# Mutating a nanobody against a Pontibacillus pterin dehydratase

The starting design was a 125-residue nanobody with all three CDR loops resting on its target, a putative pterin-4-alpha-carbinolamine dehydratase from Pontibacillus.

Target sequence: MSTLSQTEIKQKHEDIPQWEVKDEVEIERVYTFAQYKDGLEFVQQIGTIADEKDHHPSIRLEYKEVIVALTSHDVGGLTNRDFDLAQRFDEVYENRK

Starting nanobody: QVQLQESGGGLVQPGGSLRLSCAASGFKKKKDEMSWVRQAPGEGREWVSYISDNGSVTYYADSVKGRFTIARDNVKNTLYLLMDSLKSDDTAVYYCARAFLRRYSGRIVIVFDVWGQGTQVTVSS

Folding the sequences together gives this model.
Amino acid sequence: MSTLSQTEIKQKHEDIPQWEVKDEVEIERVYTFAQYKDGLEFVQQIGTIADEKDHHPSIRLEYKEVIVALTSHDVGGLTNRDFDLAQRFDEVYENRK
Amino acid sequence: QVQLQESGGGLVQPGGSLRLSCAASGFKKKKDEMSWVRQAPGEGREWVSYISDNGSVTYYADSVKGRFTIARDNVKNTLYLLMDSLKSDDTAVYYCARAFLRRYSGRIVIVFDVWGQGTQVTVSS
């Protein structure tokens, strides 16, 4: 497995425009919530998905935000796994009423 | 490509109300986070309000809190700013913008990447 090219990253980023691409090696998004407990529930939901896919983000729970960062440490950059997981996390977030 | 177009501006007396609209098109995802930003004559741009992609989280600048309401209709891809109790210092060009929250130096900040053309609001005493 190899890291994505700059062109591939740009194309994949179009599917997750709310995410910031950092230095071509990491993607990060800030999710917002009306209440602290809603963020906590989101963390549990995305943590479960991460375990199922055996690919884990950095997650930071704040008062009304959850900051999620993804990279593929084993290759030192971004792969399809990072973008696929980001899309799943966005779907979880969008499906919250 | 995302395109944004504001409407609903105009001339209004102090204490009056206006509703601004922002029509969005070209969104690849269903919805994005959005803001209203204004620019008074001779001034820099001032952030006014933010709304999350599903509308559940809103923020307001202190200068407009309690007087302005941000809202969205994700079926119509339309963003609104309801402005009540208008004052002369609300006179500005109002822009809608696609916004993102970013973490920077331990703070959450609002960053803007797509802007509308703007609509003029004039509050004349």
């Amino acid at each position: 497995m190899s890291t994505l090219s700059q062109t591939e990253i740009k194309q994949k980023h179009e599917d997750i425009p709310q995410w910031e691409v950092k230095d071509e090696v990491e993607i990060e998004r800030v999710y917002t919530f009306a209440q602290y407990k809603d963020g906590l529930e989101f963390v549990q939901q995305i943590g479960t998905i991460a375990d199922e896919k055996d690919h884990h983000p950095s997650i930071r729970l704040e008062y009304k935000e959850v900051i999620v960062a993804l990279t593929s440490h084993d290759v030192g950059g971004l792969t399809n796994r990072d973008f696929d997981l980001a899309q799943r996390f966005d779907e979880v977030y969008e499906n919250r009423k | 490509q995302v395109q944004l177009q504001e409407s609903g501006g105009g001339l209004v007396q102090p204490g009056g109300s206006l509703r601004l609209s922002c029509a969005a098109s070209g969104f690849k995802k269903k919805k994005d986070e959005m803001s209203w930003v204004r620019q008074a004559p001779g001034e820099g741009r001032e952030w006014v309000s933010y709304i999350s992609d599903n509308g559940s989280v809103t923020y307001y600048a202190d200068s407009v809190k309690g007087r302005f309401t941000i809202a969205r209709d994700n079926v119509k891809n339309t963003l609104y700013l309801l402005m009540d109790s208008l004052k002369s210092d609300d006179t500005a060009v109002y822009y809608c913008a696609r916004a993102f929250l970013r973490r920077y130096s331990g703070r959450i900040v609002i960053v803007f990447d797509v802007w509308g053309q703007g609509t003029q609001v004039t509050v004349s005493s």

Numbering is sequential along each chain, with no antibody scheme applied. CDR1 lay against the target's Glu14 to Gln18 stretch, and CDR2 reached its Arg29, Thr32, Phe33 and Tyr93. CDR3 ran from the target's Pro17–Gln18 loop across the strands bearing Glu20, Val30, Glu65 and Ile67.

All structures were computer models, and binding effects were predicted from them rather than measured. Every mutation was made in the binder, on the best design so far, called the template.

## Design 1: p.Tyr104Arg

Benchmarked against the start, the p.Tyr104Arg variant ranked far higher for predicted binding and became the template. In CDR3, Tyr104 had lacked a stable partner, whereas arginine formed a salt bridge with target Glu20. Binder Tyr50 also settled against target Thr32. Pairing opposite charges may have helped, though it need not account for the whole gain.

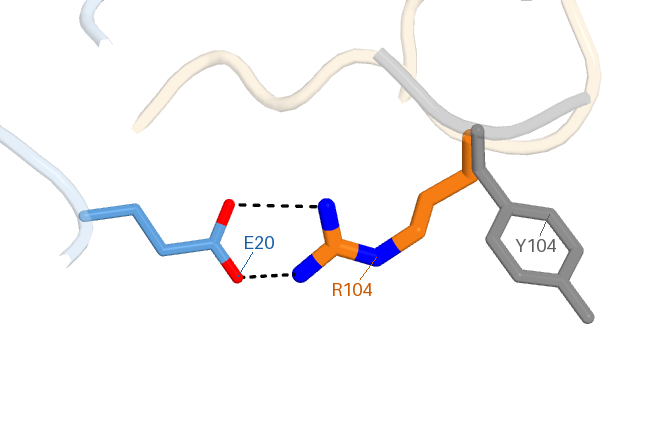
The p.Tyr104Arg site beside target Glu20, with the old side chain gray, the new one orange and target residues blue. Each close-up shows one of several predicted models, with close polar atoms joined by dashes; some don't hold up in repeat predictions, and the text doesn't count them.

## Design 2: p.Val57Ala

Predicted binding dropped with p.Val57Ala, so valine stayed. In CDR2, Val57 had covered target Thr32, Phe33 and Ala34, and alanine no longer reached Ala34. That lost packing may have outweighed the contacts gained by neighbouring binder residues, at least on this template.

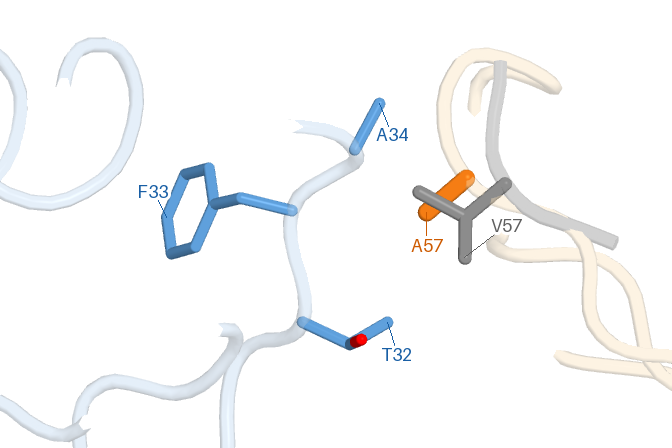
Binder p.Val57Ala with target Thr32, Phe33 and Ala34.

## Design 3: p.Asp32Tyr

Following p.Asp32Tyr, the modelled complex showed improved binding, and the mutation was kept. Asp32 of CDR1 had only grazed target Pro17 and Gln18, while tyrosine packed against both. Aromatic rings sit well on proline, which plausibly repaid the loss of contacts from binder Glu33 and Ala99 to target Gln18.

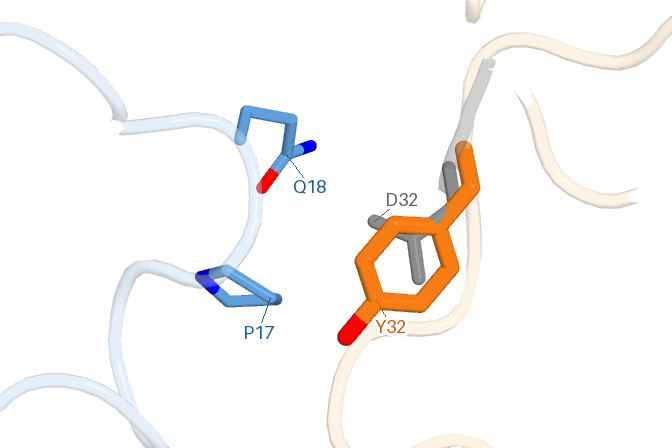
Binder p.Asp32Tyr with target Pro17 and Gln18.

## Design 4: p.Tyr32Gln and p.Ile108Tyr

Against the template, the variant combining p.Tyr32Gln and p.Ile108Tyr ranked lower for predicted binding and was set aside. Gln32 largely let go of target Pro17 and Gln18. In CDR3, Tyr108 kept isoleucine's contacts with target Val30 and Glu65 and added Ile67. Losing the CDR1 ring is a reasonable suspect, but neither mutation was tested alone.

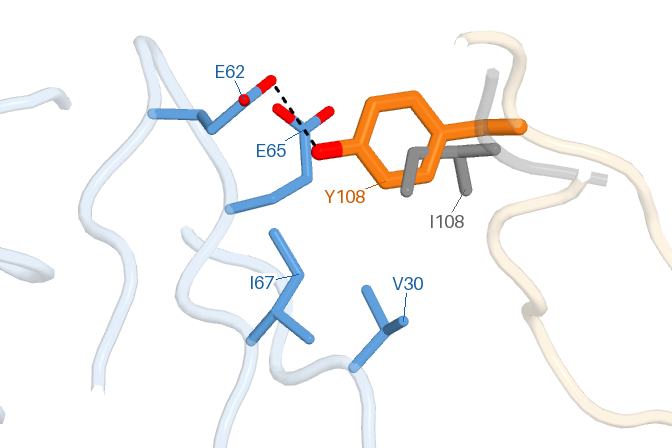
Binder p.Ile108Tyr with target Val30, Glu62, Glu65 and Ile67.

## Design 5: p.Arg104His

Given p.Arg104His, computed binding stayed about level, and the template kept arginine. Histidine gave up the salt bridge to target Glu20 and found no lasting replacement. That bridge alone therefore seems insufficient to explain arginine's large advantage over tyrosine.

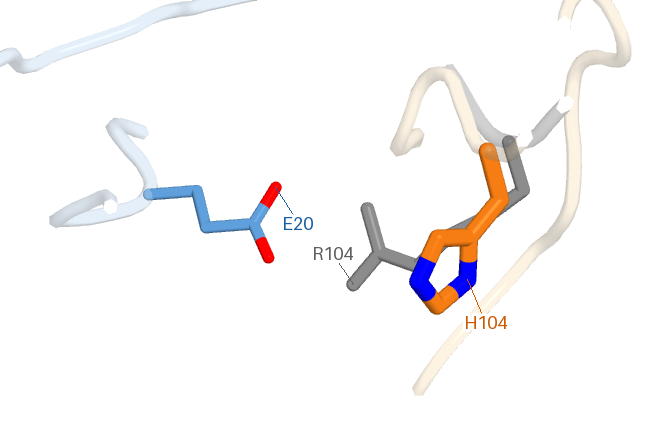
Binder p.Arg104His with target Glu20.

## Design 6: p.Arg102Tyr

After p.Arg102Tyr, the complex showed impaired predicted binding, so Arg102 remained in CDR3. Both side chains leaned on target Glu20, but only arginine hydrogen-bonded to the backbone of target Gln18. That bond, with a positive charge beside glutamate, probably suited the site better, although CDR1 also lost salt bridges.

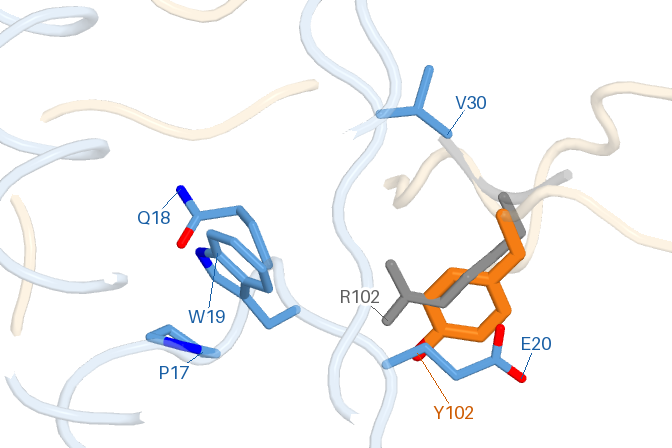
Binder p.Arg102Tyr with target Pro17 to Glu20 and Val30.

## Design 7: p.Lys29Arg

The p.Lys29Arg variant ranked about equally with the template for predicted binding and was not adopted. Like lysine, arginine at this CDR1 position formed salt bridges with target Asp90 and Glu94. It shed both the packing against Glu94 and a close approach to the target's like-charged Arg29, changes that may have cancelled out.

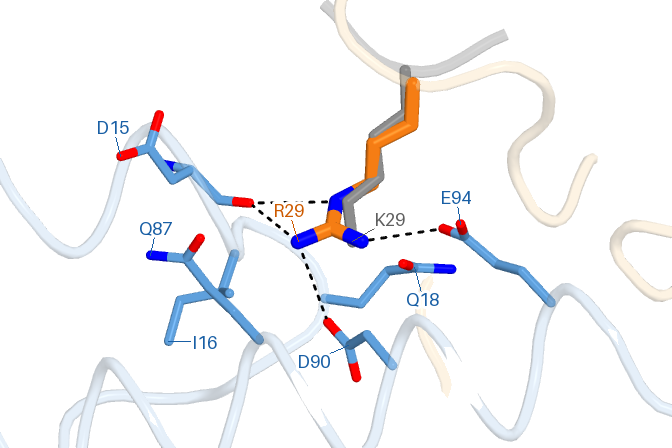
Binder p.Lys29Arg with target residues including Asp90 and Glu94.

## Design 8: p.Val57Gln

Modelled binding fell with p.Val57Gln, leaving the template unchanged. Glutamine preserved valine's packing and added hydrogen bonds to target Thr32 and the Phe33 backbone. However, binder Tyr32 came away from target Pro17 and Gln18, and binder Tyr50 from target Thr32. The new bonds may have been bought at the price of fit elsewhere.

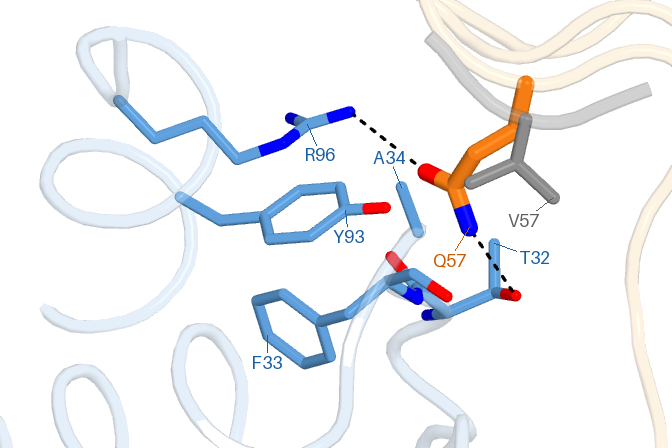
Binder p.Val57Gln with target Thr32 to Ala34, Tyr93 and Arg96.

## Design 9: p.Glu33Asn and p.Arg102His

Following p.Glu33Asn and p.Arg102His, the complex showed weaker predicted binding, and neither was kept. In CDR1, Asn33 hydrogen-bonded to target Gln18, which glutamate had only brushed. His102 stayed against target Glu20 but lost the bond to the Gln18 backbone. This echoed Tyr102, though the pairing prevents assigning blame.

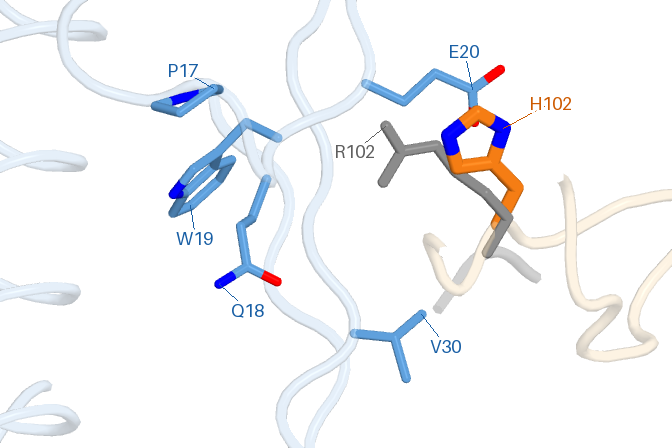
Binder p.Arg102His with target Pro17 to Glu20 and Val30.

## Design 10: p.Tyr32Asn and p.Val57Tyr

Compared with the template, the p.Tyr32Asn and p.Val57Tyr variant ranked lower for computed binding and was dropped. Tyr57 extended valine's packing to target Tyr93, but Asn32 scarcely reached target Pro17 and Gln18. Binder Asp53 and Asn54 also released target Arg96. Either the missing CDR1 ring or the added CDR2 bulk could have been responsible.

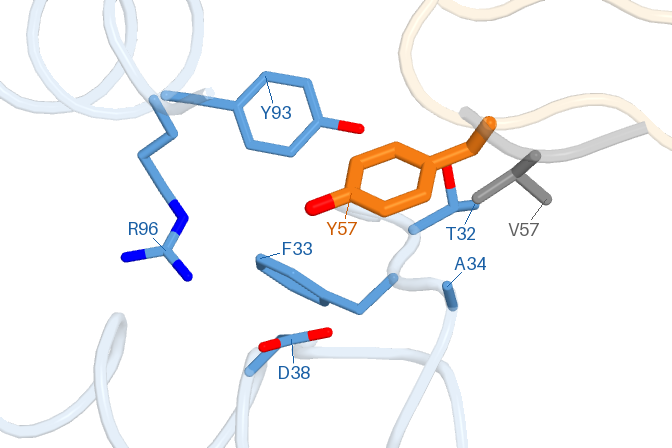
Binder p.Val57Tyr with target residues including Thr32 to Ala34, Tyr93 and Arg96.

## Design 11: p.Leu101His

With p.Leu101His, predicted binding declined, so leucine stayed in CDR3. Histidine touched the same target residues, Val30 and Thr32, while binder Tyr50 and Val57 slipped off Thr32. A polar ring probably matched these methyl-bearing side chains less well than leucine did.

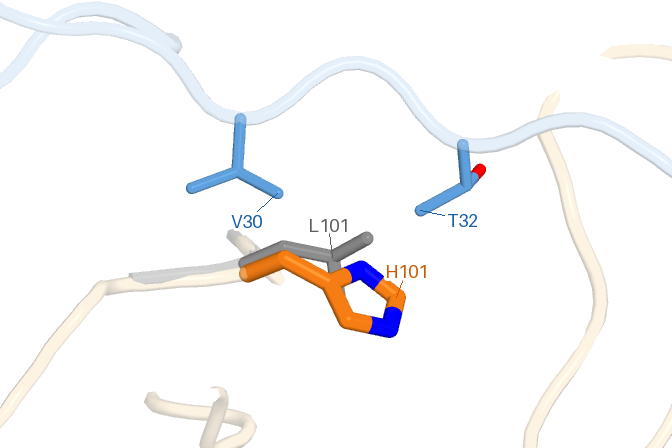
Binder p.Leu101His with target Val30 and Thr32.

## Design 12: p.Lys29Phe and p.Ser56Thr

After p.Lys29Phe and p.Ser56Thr, the complex showed improved predicted binding, and both entered the template. Phe29 made no persistent contact, giving up lysine's salt bridges to target Asp90 and Glu94 but also its proximity to the target's positive Arg29. In CDR2, Ser56 had skimmed target Ala34 and Arg96, whereas threonine packed against Lys97. Relieved repulsion, new packing or binder Asp53's regained salt bridge to target Arg29 could each have contributed.

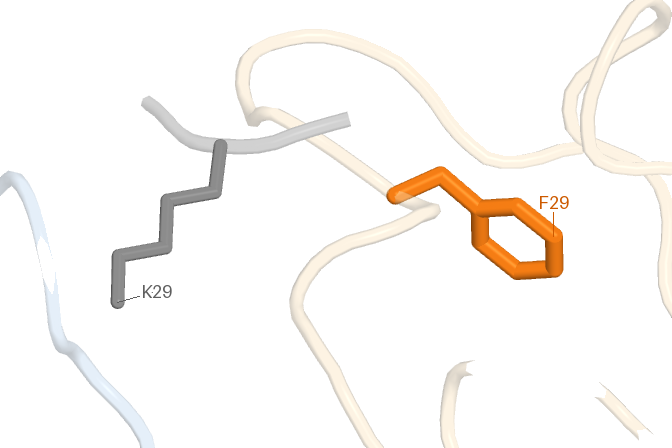
Binder p.Lys29Phe, with the old binder laid onto the new pose and no target residue close enough to draw.

## Design 13: p.Ser52Pro and p.Arg104Gly

Set against the template, the p.Ser52Pro and p.Arg104Gly variant ranked far lower for predicted binding and was discarded. Position 52 in CDR2 made only glancing contact with either side chain, and Gly104 lost the bridge to target Glu20. Binder Tyr50, Val57 and Tyr59 all lost contacts with target Thr32. Since His104 had been tolerated without the bridge, backbone effects from rigid proline or flexible glycine seem plausible.

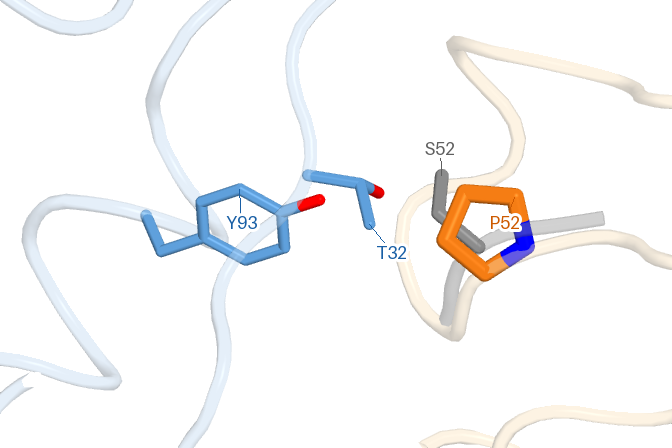
Binder p.Ser52Pro with target Thr32 and Tyr93.

## Design 14: p.Arg103Lys

Expected binding held roughly steady with p.Arg103Lys, and arginine was retained. Lysine lost this CDR3 position's packing against target Ile67 and remained near the like-charged target Arg60. The Ile67 contact apparently mattered little.

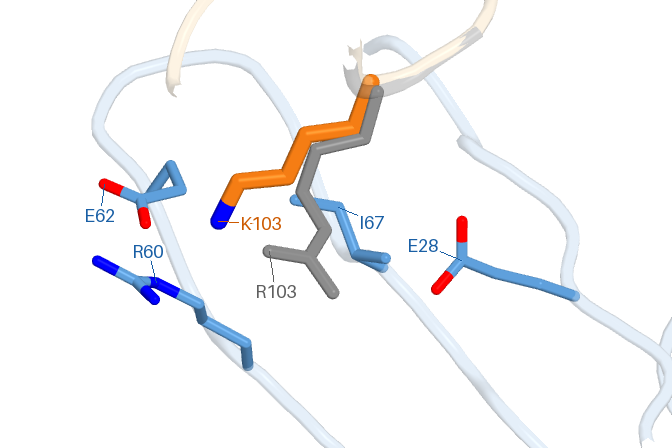
Binder p.Arg103Lys with target Glu28, Arg60, Glu62 and Ile67.

## Design 15: p.Thr56Asp

Following p.Thr56Asp, the complex showed essentially unchanged predicted binding, so threonine stayed. Aspartate traded packing against target Lys97 for a salt bridge with Arg96, while binder Asn54 lost its bond to the backbone of target Tyr93. The exchange seems to have been about even.

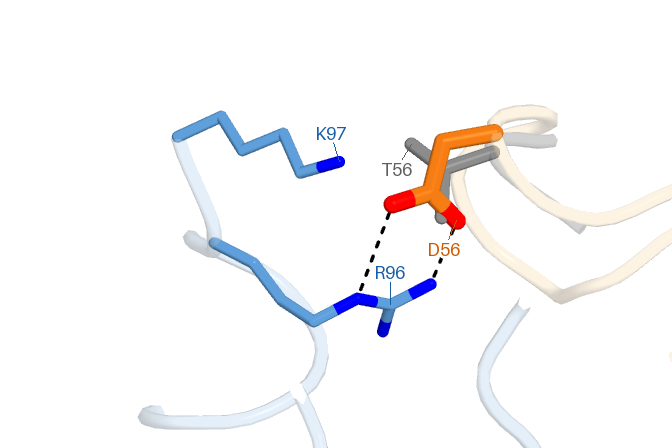
Binder p.Thr56Asp with target Arg96 and Lys97.

## Design 16: p.Glu33Ala and p.Val57Gly

The p.Glu33Ala and p.Val57Gly variant ranked above the template for predicted binding and replaced it. Ala33 surrendered glutamate's salt bridge to target Arg29 and most of its contact with Gln18. Gly57 merely grazed target Thr32, Phe33 and Tyr93. Meanwhile, binder Ser52 and Asn54 gained hydrogen bonds to target Tyr93, and binder Lys30 paired with target Glu94. Trimming both side chains may have let the loops reseat. Because Ala57 alone had hurt earlier, smallness at position 57 is not a sufficient explanation.

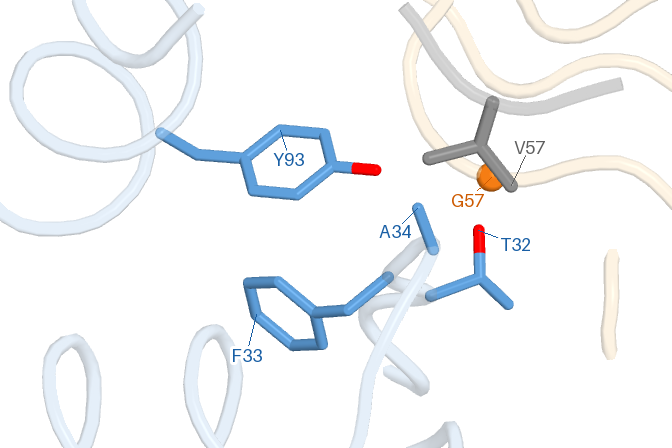
Binder p.Val57Gly with target Thr32 to Ala34 and Tyr93.

## Design 17: p.Tyr32Trp and p.Leu101Glu

Given p.Tyr32Trp and p.Leu101Glu, predicted binding dropped sharply, and both were rejected. Tyr32 had rested on target Pro17, and Leu101 on target Val30 and Thr32. The variant could not be placed reliably, so its contacts are unknown. A carboxylate on leucine's largely nonpolar patch could be costly, but so could tryptophan's bulk.

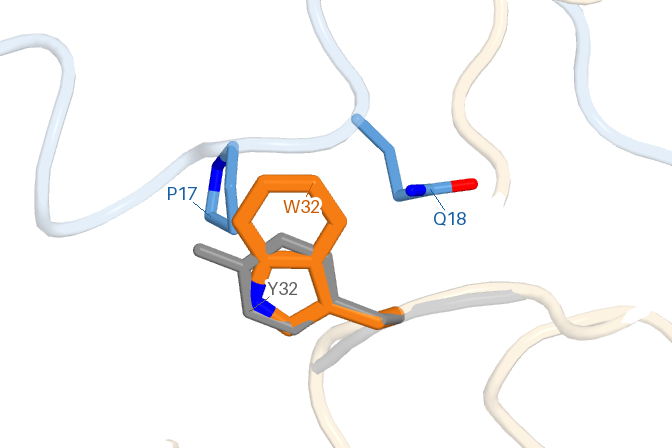
Binder p.Tyr32Trp, laid onto the template's pose, with target Pro17 and Gln18.

## Design 18: p.Thr56Ser and p.Gly57Glu

After p.Thr56Ser and p.Gly57Glu, the complex showed greatly impaired predicted binding, and the template stood. Ser56 lost the packing against target Lys97. Glu57 lay along target Thr32 to Ala34, bonded to the Ala34 backbone and formed a salt bridge with Arg96. Yet binder Lys30, Ser52 and Asp53 lost contacts with target Glu94 or Tyr93, suggesting that local gains came with poorer seating on that helix.

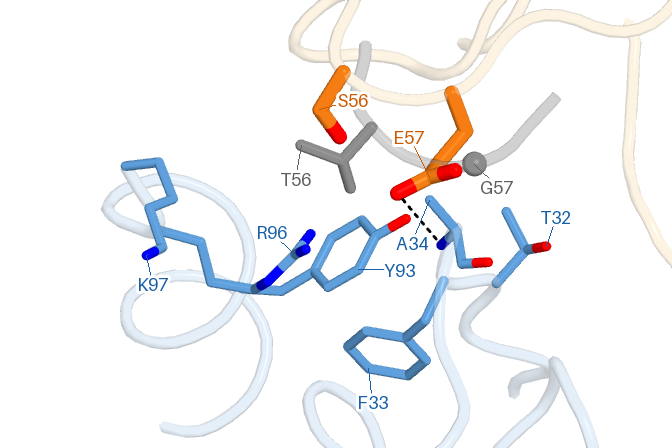
Binder p.Gly57Glu and p.Thr56Ser with target Thr32 to Ala34, Tyr93, Arg96 and Lys97.

## The resulting design and what the target favors

Design 16 was the best overall, with a confidently modelled interface and predicted binding far better than the start's. It carried p.Lys29Phe, p.Asp32Tyr, p.Glu33Ala, p.Ser56Thr, p.Val57Gly and p.Tyr104Arg.

Final nanobody: QVQLQESGGGLVQPGGSLRLSCAASGFKFKKYAMSWVRQAPGEGREWVSYISDNGTGTYYADSVKGRFTIARDNVKNTLYLLMDSLKSDDTAVYYCARAFLRRRSGRIVIVFDVWGQGTQVTVSS

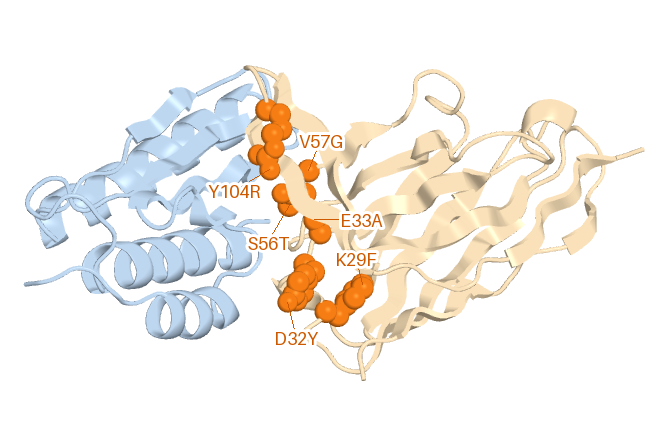
The final complex, with the target pale blue, the binder pale orange and side chains that differ from the start as orange spheres.

In CDR3, the predictions favored nonpolar Leu101 on target Val30 and Thr32, and Arg102 reaching the target's Gln18 backbone beside Glu20. Position 104 preferred arginine to tyrosine, with histidine about as good as arginine. In CDR1, they favored the Tyr32 ring on target Pro17. CDR2 did best with polar Ser52, Asp53 and Asn54 gathered around target Tyr93 and Arg29, an arrangement seen with small residues at binder positions 33 and 57 together. Binder position 103 tolerated lysine, and position 56 aspartate.

The predictions argued against polar replacements for Leu101, aromatic ones for Arg102, and long or bulky side chains at position 57, although some of that evidence came from paired mutations. They also disfavored Pro52 combined with Gly104. Extra contacts at one position were a poor guide to predicted binding when other parts of the binder lost their hold.